# Fitting a minibinder to a bacterial DUF417 protein

An arginine stands near the start of a helix in this bacterial DUF417 family protein, a long, charged side chain among small alanines. Beyond it runs a largely nonpolar helical surface, with more arginines at the far end.

The target sequence: MRSVGRQAGSLSSAGFTILRSALVANLMWIGALKFKRYEVENIEPLVTSSPLLSPLRRRLGPENLARLIGVTELTIGSLVAAKPLAPRASAAGSFAAVGMFLSTLSFLLTTPGARQEGEGVFSPSLVGQFLVKDSVLLGAALVTAADALMAGQDR

The starting design, a 69-residue minibinder that lays two helices against this surface: QFGFTDFDMEVVDAIFDVHLEALEKDLEEQIEEDGEDDEDEEELEEVKEIALSLHRLFQKAIKAMGRAQ

Predicted starting complex, target first:
């Protein structure tokens, strides 16, 4: 019983570390991509389907909206990474990430699905790929939020 | 239970400043590539204003979360 409890605790701690690292890497990567034209084109169907982002897209154009989304993603990723230094700020970043991924999941589930035509076997189900990816990222954001809250209470 | 220190807010502000500066630099590079005109300057200012508004909204939300109980 005690040995199983210690082994489970060690696995959870390793899991939290890996999830935080992967969440940070993902946010930094996708945020940086928003400054590239091909990524602007990739997100266009989701942007035009969003009642929040569509007015901004019409006002600013797709490239500038993507830049703003990218800054938001980079900022959240940086905050999530800052747990050792500023755990309460990091918790705020993780909660913002939760909101972001919930919003994206909500749009994907309401399905004006953007199929990638002409990509063949490489991306045959764009909606399915985003659903799986965003579901995992939402879970990681929830875990890192809880981890950061615990760290903030201890300090 | 959940409180922000002045240091946590300094970290938040520093992170926003770094990424806002990167945004501004990227916009200026695009304007140079496409050629400068009056519409480009207005567009730059509008994007910067929205980014600053998002920064203020995020600060407000973080402060509310830190003081909520």
């Amino acid at each position: 019983m005690r040995s199983v409890g210690r082994q489970a605790g060690s696995l959870s701690s390793a899991g939290f570390t890996i999830l935080r690292s992967a969440l940070v890497a993902n946010l930094m990567w996708i945020g940086a991509l928003k400054f590239k034209r091909y990524e602007v084109e990739n997100i266009e169907p989701l942007v035009t389907s969003s009642p929040l982002l569509s007015p901004l897209r019409r006002r600013l154009g797709p490239e500038n909206l993507a830049r703003l989304i990218g800054v938001t993603e980079l900022t959240i990723g940086s905050l999530v990474a800052a747990k050792p230094l500023a755990p309460r700020a990091s918790a705020a970043g993780s909660f913002a990430a939760v909101g972001m991924f919930l919003s994206t999941l909500s749009f994907l589930l309401t399905t004006p699905g953007a199929r990638q035509e002409g990509e063949g076997v490489f991306s045959p189900s764009l909606v399915g790929q985003f659903l799986v990816k965003d579901s995992v990222l939402l879970g990681a954001a929830l875990v890192t939020a809880a981890d950061a809250l615990m760290a903030g209470q201890d300090r | 239970q959940f409180g922000f220190t002045d240091f946590d807010m300094e970290v938040v502000d520093a992170i926003f400043d770094v990424h806002l500066e990167a945004l501004e630099k990227d916009l200026e590079e695009q304007i140079e590539e496409d050629g400068e005109d009056d519409e480009d300057e207005e567009e730059l200012e509008e994007v910067k204003e929205i980014a600053l508004s998002l920064h203020r909204l995020f600060q407000k939300a973080i402060k509310a979360m830190g003081r909520a109980q």

Every structure and outcome here is computed, so each is a plausible guess about binding rather than a measurement. Each variant is made from the template, the best design so far, and compared with it.

## H55F

Binder H55, in helix 2, has no steady contact with the target. True or false: H55F weakens predicted binding.

False, it becomes far stronger, and this variant becomes the template. F55 rests against target L68, V71 and T75. A polar histidine is probably a poor neighbor for this mostly nonpolar patch, so replacing it helps.

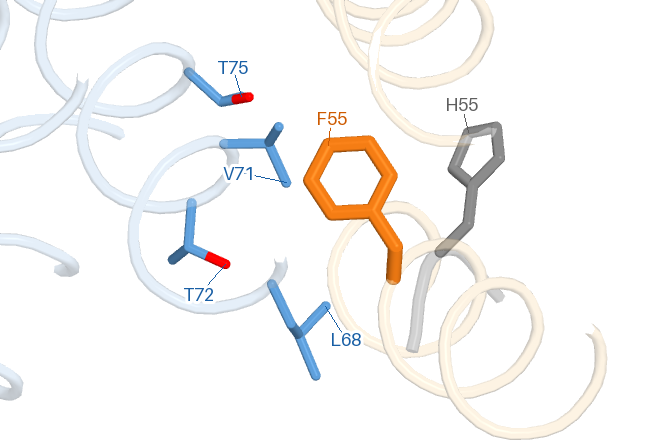
H55F beside target L68, V71, T72 and T75, with the old side chain gray (overlaid on the new pose), the new one orange and target residues blue. Throughout, dashed lines are the polar contacts of just the one model drawn; the text counts only contacts that most of the models share.

## V11W

Binder V11, in helix 1, touches target L85 and A86. Is V11W predicted to strengthen or weaken binding?

It is predicted to weaken it greatly, so the template stands. The binder can no longer be placed with confidence, perhaps because tryptophan is too bulky for the space valine fills.

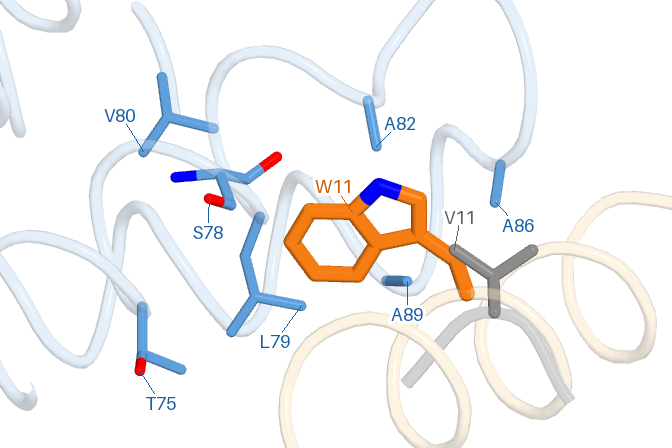
V11W overlaid on the template's pose, near target L79, A82 and A86.

## G3Y and D26W

Binder G3, in the N-terminal loop, makes a backbone hydrogen bond to target R88. D26, in helix 1, touches target F35 and forms a salt bridge with R67. G3Y with D26W: keep or toss?

Either, since predicted binding is about the same, and the template stays. Y3 keeps the backbone bond, while W26 lies against target F35 and V71. New nonpolar contact may offset the lost salt bridge, though the two mutations cannot be judged separately.

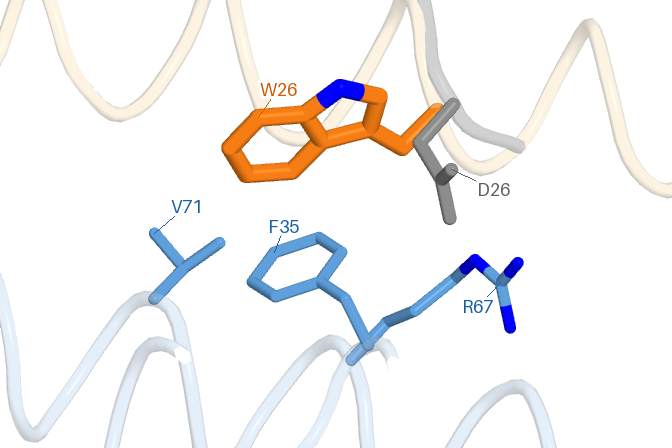
D26W with target F35, R67 and V71.

## F16Y

Binder F16, in helix 1, leans on target T75. What is the verdict on F16Y?

The prediction is that it is detrimental, so F16 stays. Y16 still touches target T75, and the contacts offer no clear explanation. The added hydroxyl may be costly to bury.

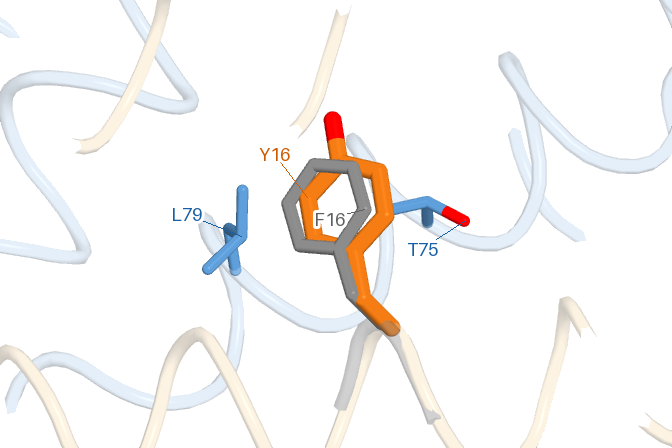
F16Y with target T75 and L79.

## F55G

Binder F55 covers target L68, V71 and T75. Does binding get worse or better with F55G?

Most likely neither, by the prediction, and the template keeps F55. Glycine only grazes target L68. Since the ring can go at little cost, the earlier gain probably owes more to removing histidine than to adding phenylalanine.

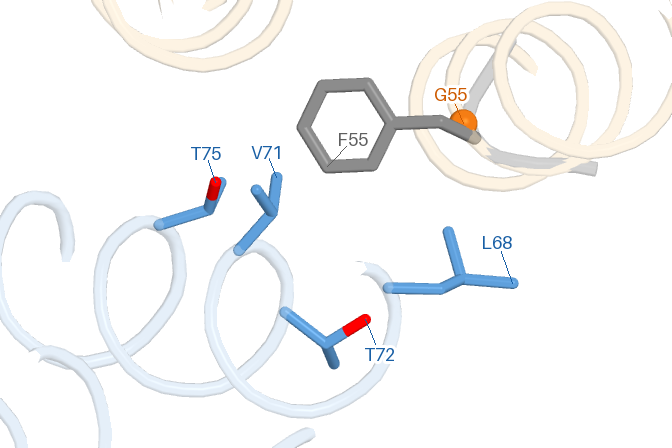
F55G with target L68, V71, T72 and T75.

## F2L and D8E

In the binder's loop, F2 touches target A91, A92, F95 and L149, and its backbone bonds to R88. D8, in helix 1, also touches target R88. Should we expect F2L with D8E to leave binding intact, or change it?

Expect a change for the better, and both mutations enter the template. L2 retains only target A91 and A92. E8 reaches target A86, forms a salt bridge with R88 and hydrogen-bonds to that arginine's backbone. Glutamate's extra reach is a plausible cause, but F2L may contribute too.

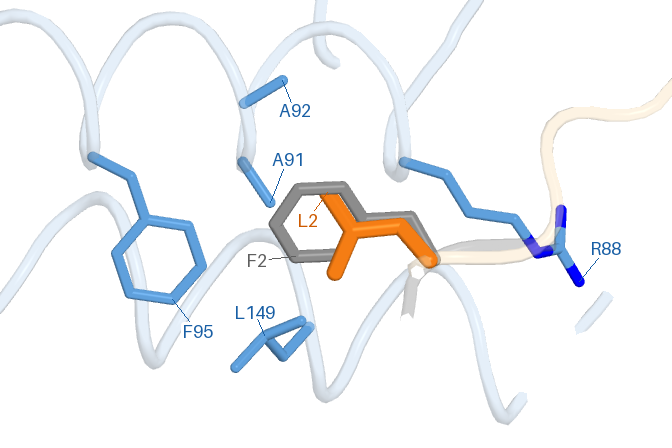
F2L with target R88, A91, A92, F95 and L149.

## E46R and F58H

In binder helix 2, E46 forms a salt bridge with target R59, and F58 sits on target T72, T75 and I76. True or false: E46R with F58H makes a weaker binder.

True, predicted binding is far weaker, and the pair is dropped. The binder adopts a different pose, with H58 against target I18 and A22 and R46 lacking a steady partner. Charge repulsion, the loss of a nonpolar ring, or both could be responsible.

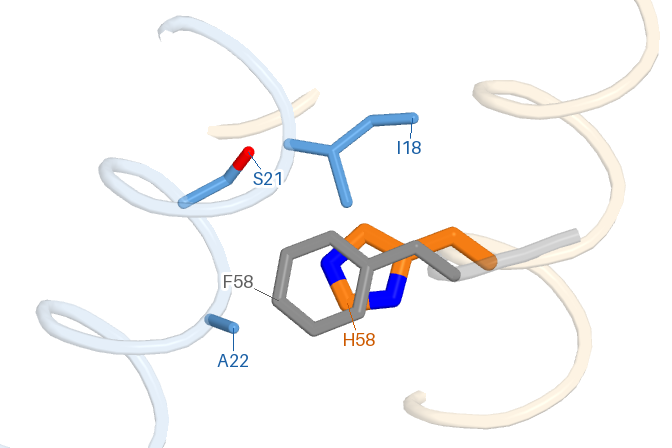
F58H near target I18, S21 and A22, with the old binder overlaid on the new pose.

## I15N and F16S

In binder helix 1, I15 touches target S78 and L79, while F16 touches target T75. Is I15N with F16S predicted to strengthen or weaken binding?

It is predicted to weaken it sharply, leaving the template unchanged. N15 hydrogen-bonds to target S78 and the backbone of T75, but S16 hardly reaches that threonine. The new bonds apparently cannot repay the lost nonpolar packing.

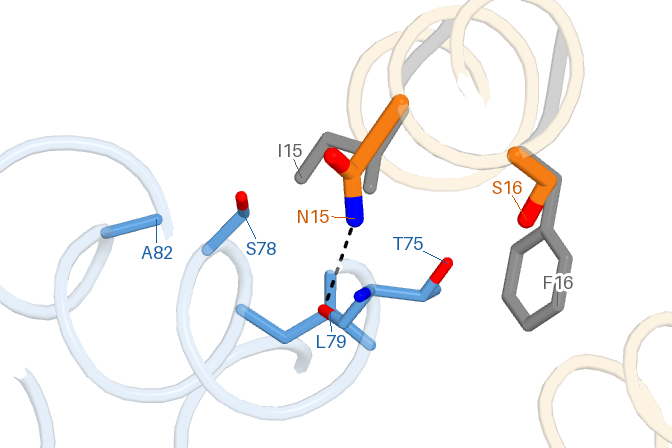
I15N and F16S with target T75, S78, L79 and A82.

## L2E and H19Y

Binder L2 rests on target A91 and A92. H19, in helix 1, touches target V71, L74 and T75 and hydrogen-bonds to S78. L2E with H19Y: keep or toss?

Toss, as modelled binding is far worse. E2 leaves the alanines and only brushes target R88. Y19 keeps the hydrogen bond but loses target V71, and binder E8 loses its salt bridge. Either a charge beside the alanines or an oversized ring could be at fault.

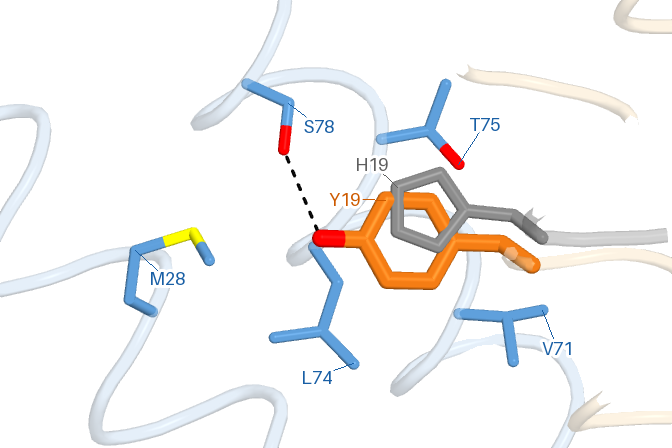
H19Y with target V71, L74, T75 and S78.

## F4I

Binder F4, in the loop, lies across target R88, A89 and A92. What is the verdict on F4I?

It is detrimental to predicted binding, so F4 stays. I4 keeps target R88 and A89 but misses A92, suggesting that the longer, flat ring spans this patch better.

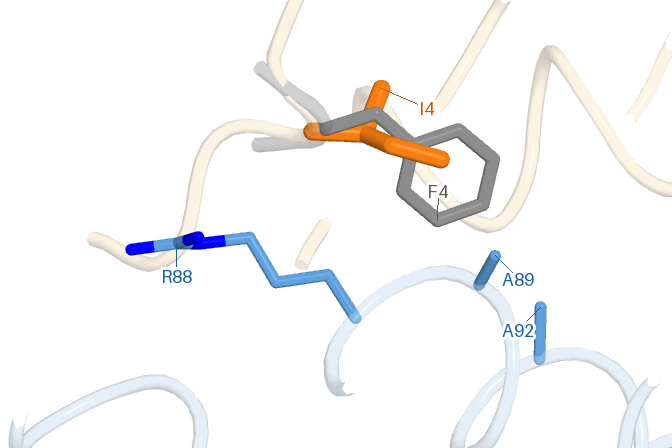
F4I with target R88, A89 and A92.

## E8H

Binder E8 touches target A86 and holds R88 by a salt bridge and a hydrogen bond. Can you tell whether binding gets worse or better with E8H?

Much worse, the prediction says, and E8 stays. No reliable pose emerges. Histidine, mostly neutral, presumably cannot replace a carboxylate as the arginine's partner.

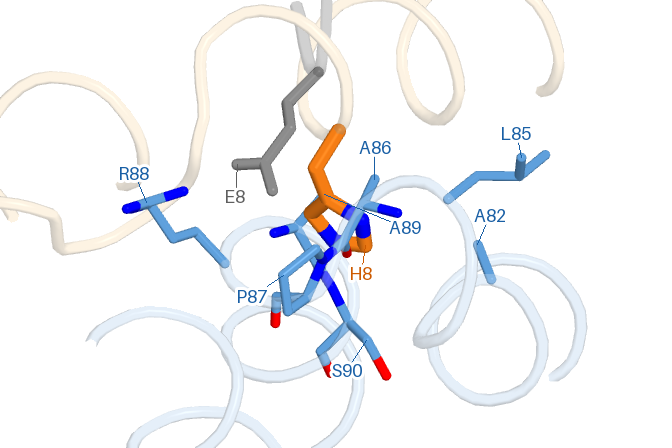
E8H overlaid on the template's pose, near target A86, P87, R88 and A89.

## Q30F

Binder Q30, in helix 1, only skims target N64 and R67. Should we expect Q30F to leave binding intact, or change it?

Expect it to stay about the same, so the template keeps Q30. F30 settles against target E63 and N64, polar residues that probably offer an aromatic ring little reward.

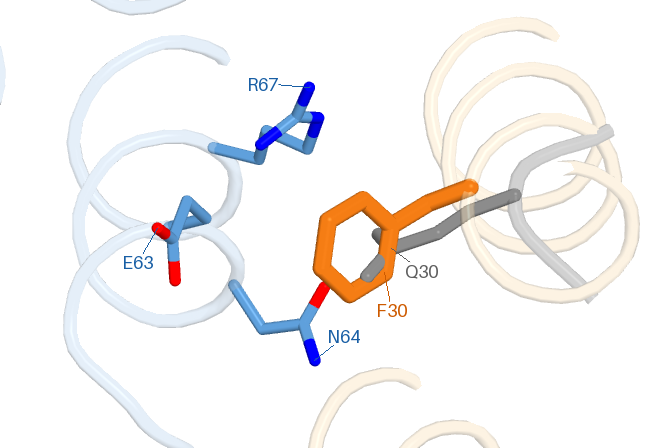
Q30F with target E63, N64 and R67.

## H19Y and L23Y

Binder H19 contacts target V71, L74, T75 and S78. One helical turn along, L23 touches target R67 and V71. True or false: H19Y with L23Y weakens binding.

True, computed binding falls steeply, and neither is kept. Y23 adds target L68 and a hydrogen bond to the backbone of N64. Again Y19 loses target V71 and binder E8 loses its salt bridge. The repetition casts suspicion on H19Y, but neither variant isolates it.

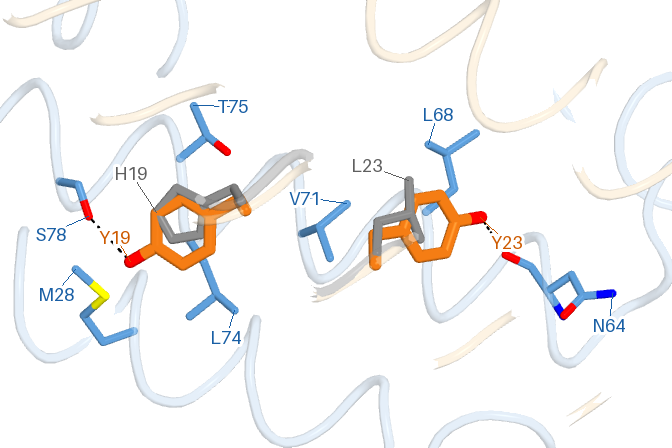
H19Y and L23Y with target N64, L68, V71, L74, T75 and S78.

## F4D and E8K

Binder F4 covers target R88, A89 and A92, and E8 pairs with the same arginine. Is F4D with E8K predicted to strengthen or weaken binding?

It is predicted to weaken it severely, so the template stands. The binder's placement becomes uncertain. Losing the ring and setting a positive charge beside target R88 are both plausible causes.

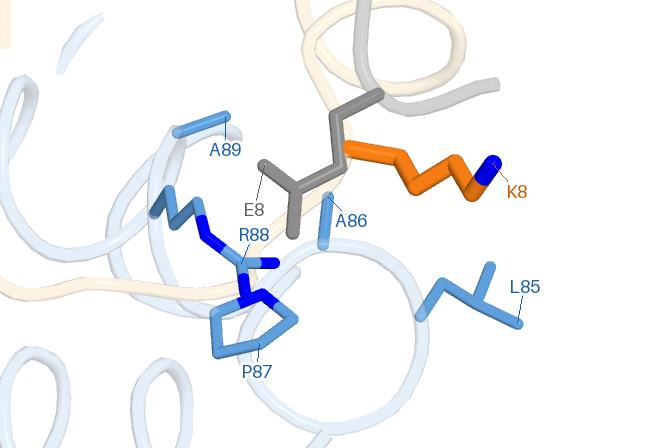
E8K overlaid on the template's pose, near target A86, P87 and R88.

## A61M

Binder A61, in helix 2, makes no lasting contact with the target. A61M: keep or toss?

Either, as predicted binding barely shifts, and A61 stays. Methionine finds no steady partner either, probably because this position lies outside the interface.

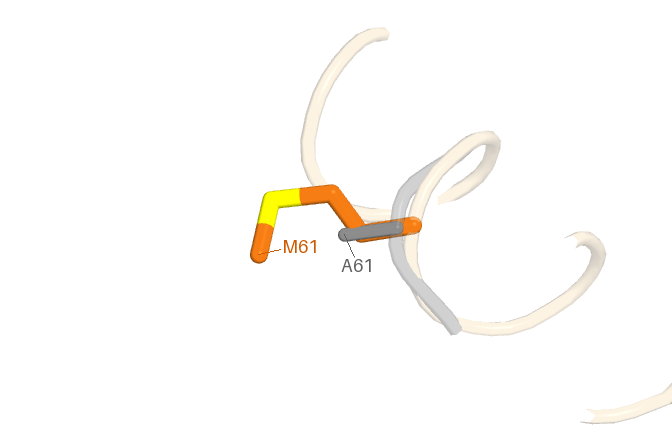
A61M, with no target residue close enough to be drawn.

## L23Q

Binder L23 nestles against target R67 and V71. What is the verdict on L23Q?

It is highly detrimental in the prediction, and L23 stays. The variant has no trustworthy pose. A polar amide likely suits the valine and the arginine's hydrocarbon stem much less well than leucine does.

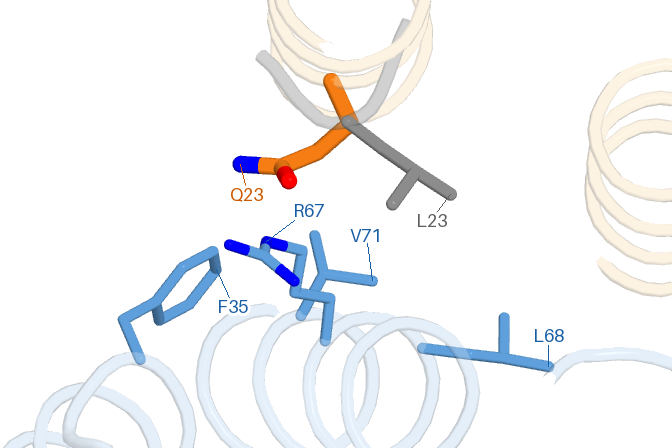
L23Q overlaid on the template's pose, near target F35, R67, L68 and V71.

## What this target wants from a binder

The best design carries F2L, D8E and H55F. Its modelled interface is confident, and it is predicted to bind far better than the starting design.

Its sequence: QLGFTDFEMEVVDAIFDVHLEALEKDLEEQIEEDGEDDEDEEELEEVKEIALSLFRLFQKAIKAMGRAQ

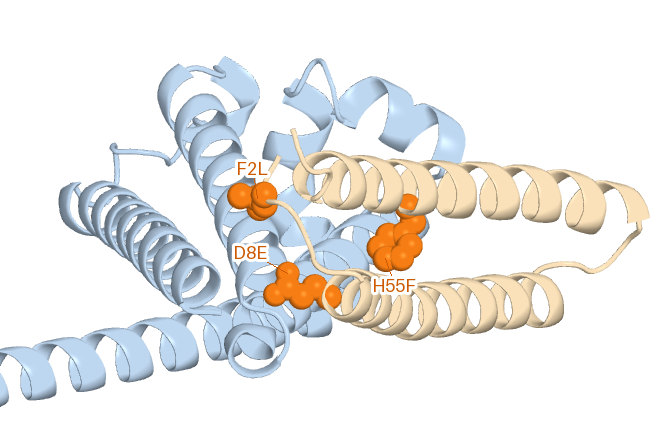
The final complex, with the target pale blue, the binder pale orange and the side chains from F2L, D8E and H55F as orange spheres.

Around target R88, the predictions favor glutamate at binder position 8 to pair with the charge, and phenylalanine at 4 to span the arginine and nearby alanines. Leucine at 2 suits the alanine patch, though its own contribution is unresolved.

Along the target helix from R67 to L79, they favor nonpolar binder side chains: phenylalanine at 16 and leucine at 23. Position 55 does far better with phenylalanine than histidine, yet also accepts glycine. Evidence from paired mutations, which is less certain, supports keeping binder I15, H19, F58 and the acidic E46 opposite target R59.

The predictions disfavor a bulky replacement for valine at binder position 11, polar groups in the nonpolar middle of the interface, and loss of the acid facing target R88. Larger side chains tried at binder positions 3, 26, 30 and 61 bring no clear predicted gain.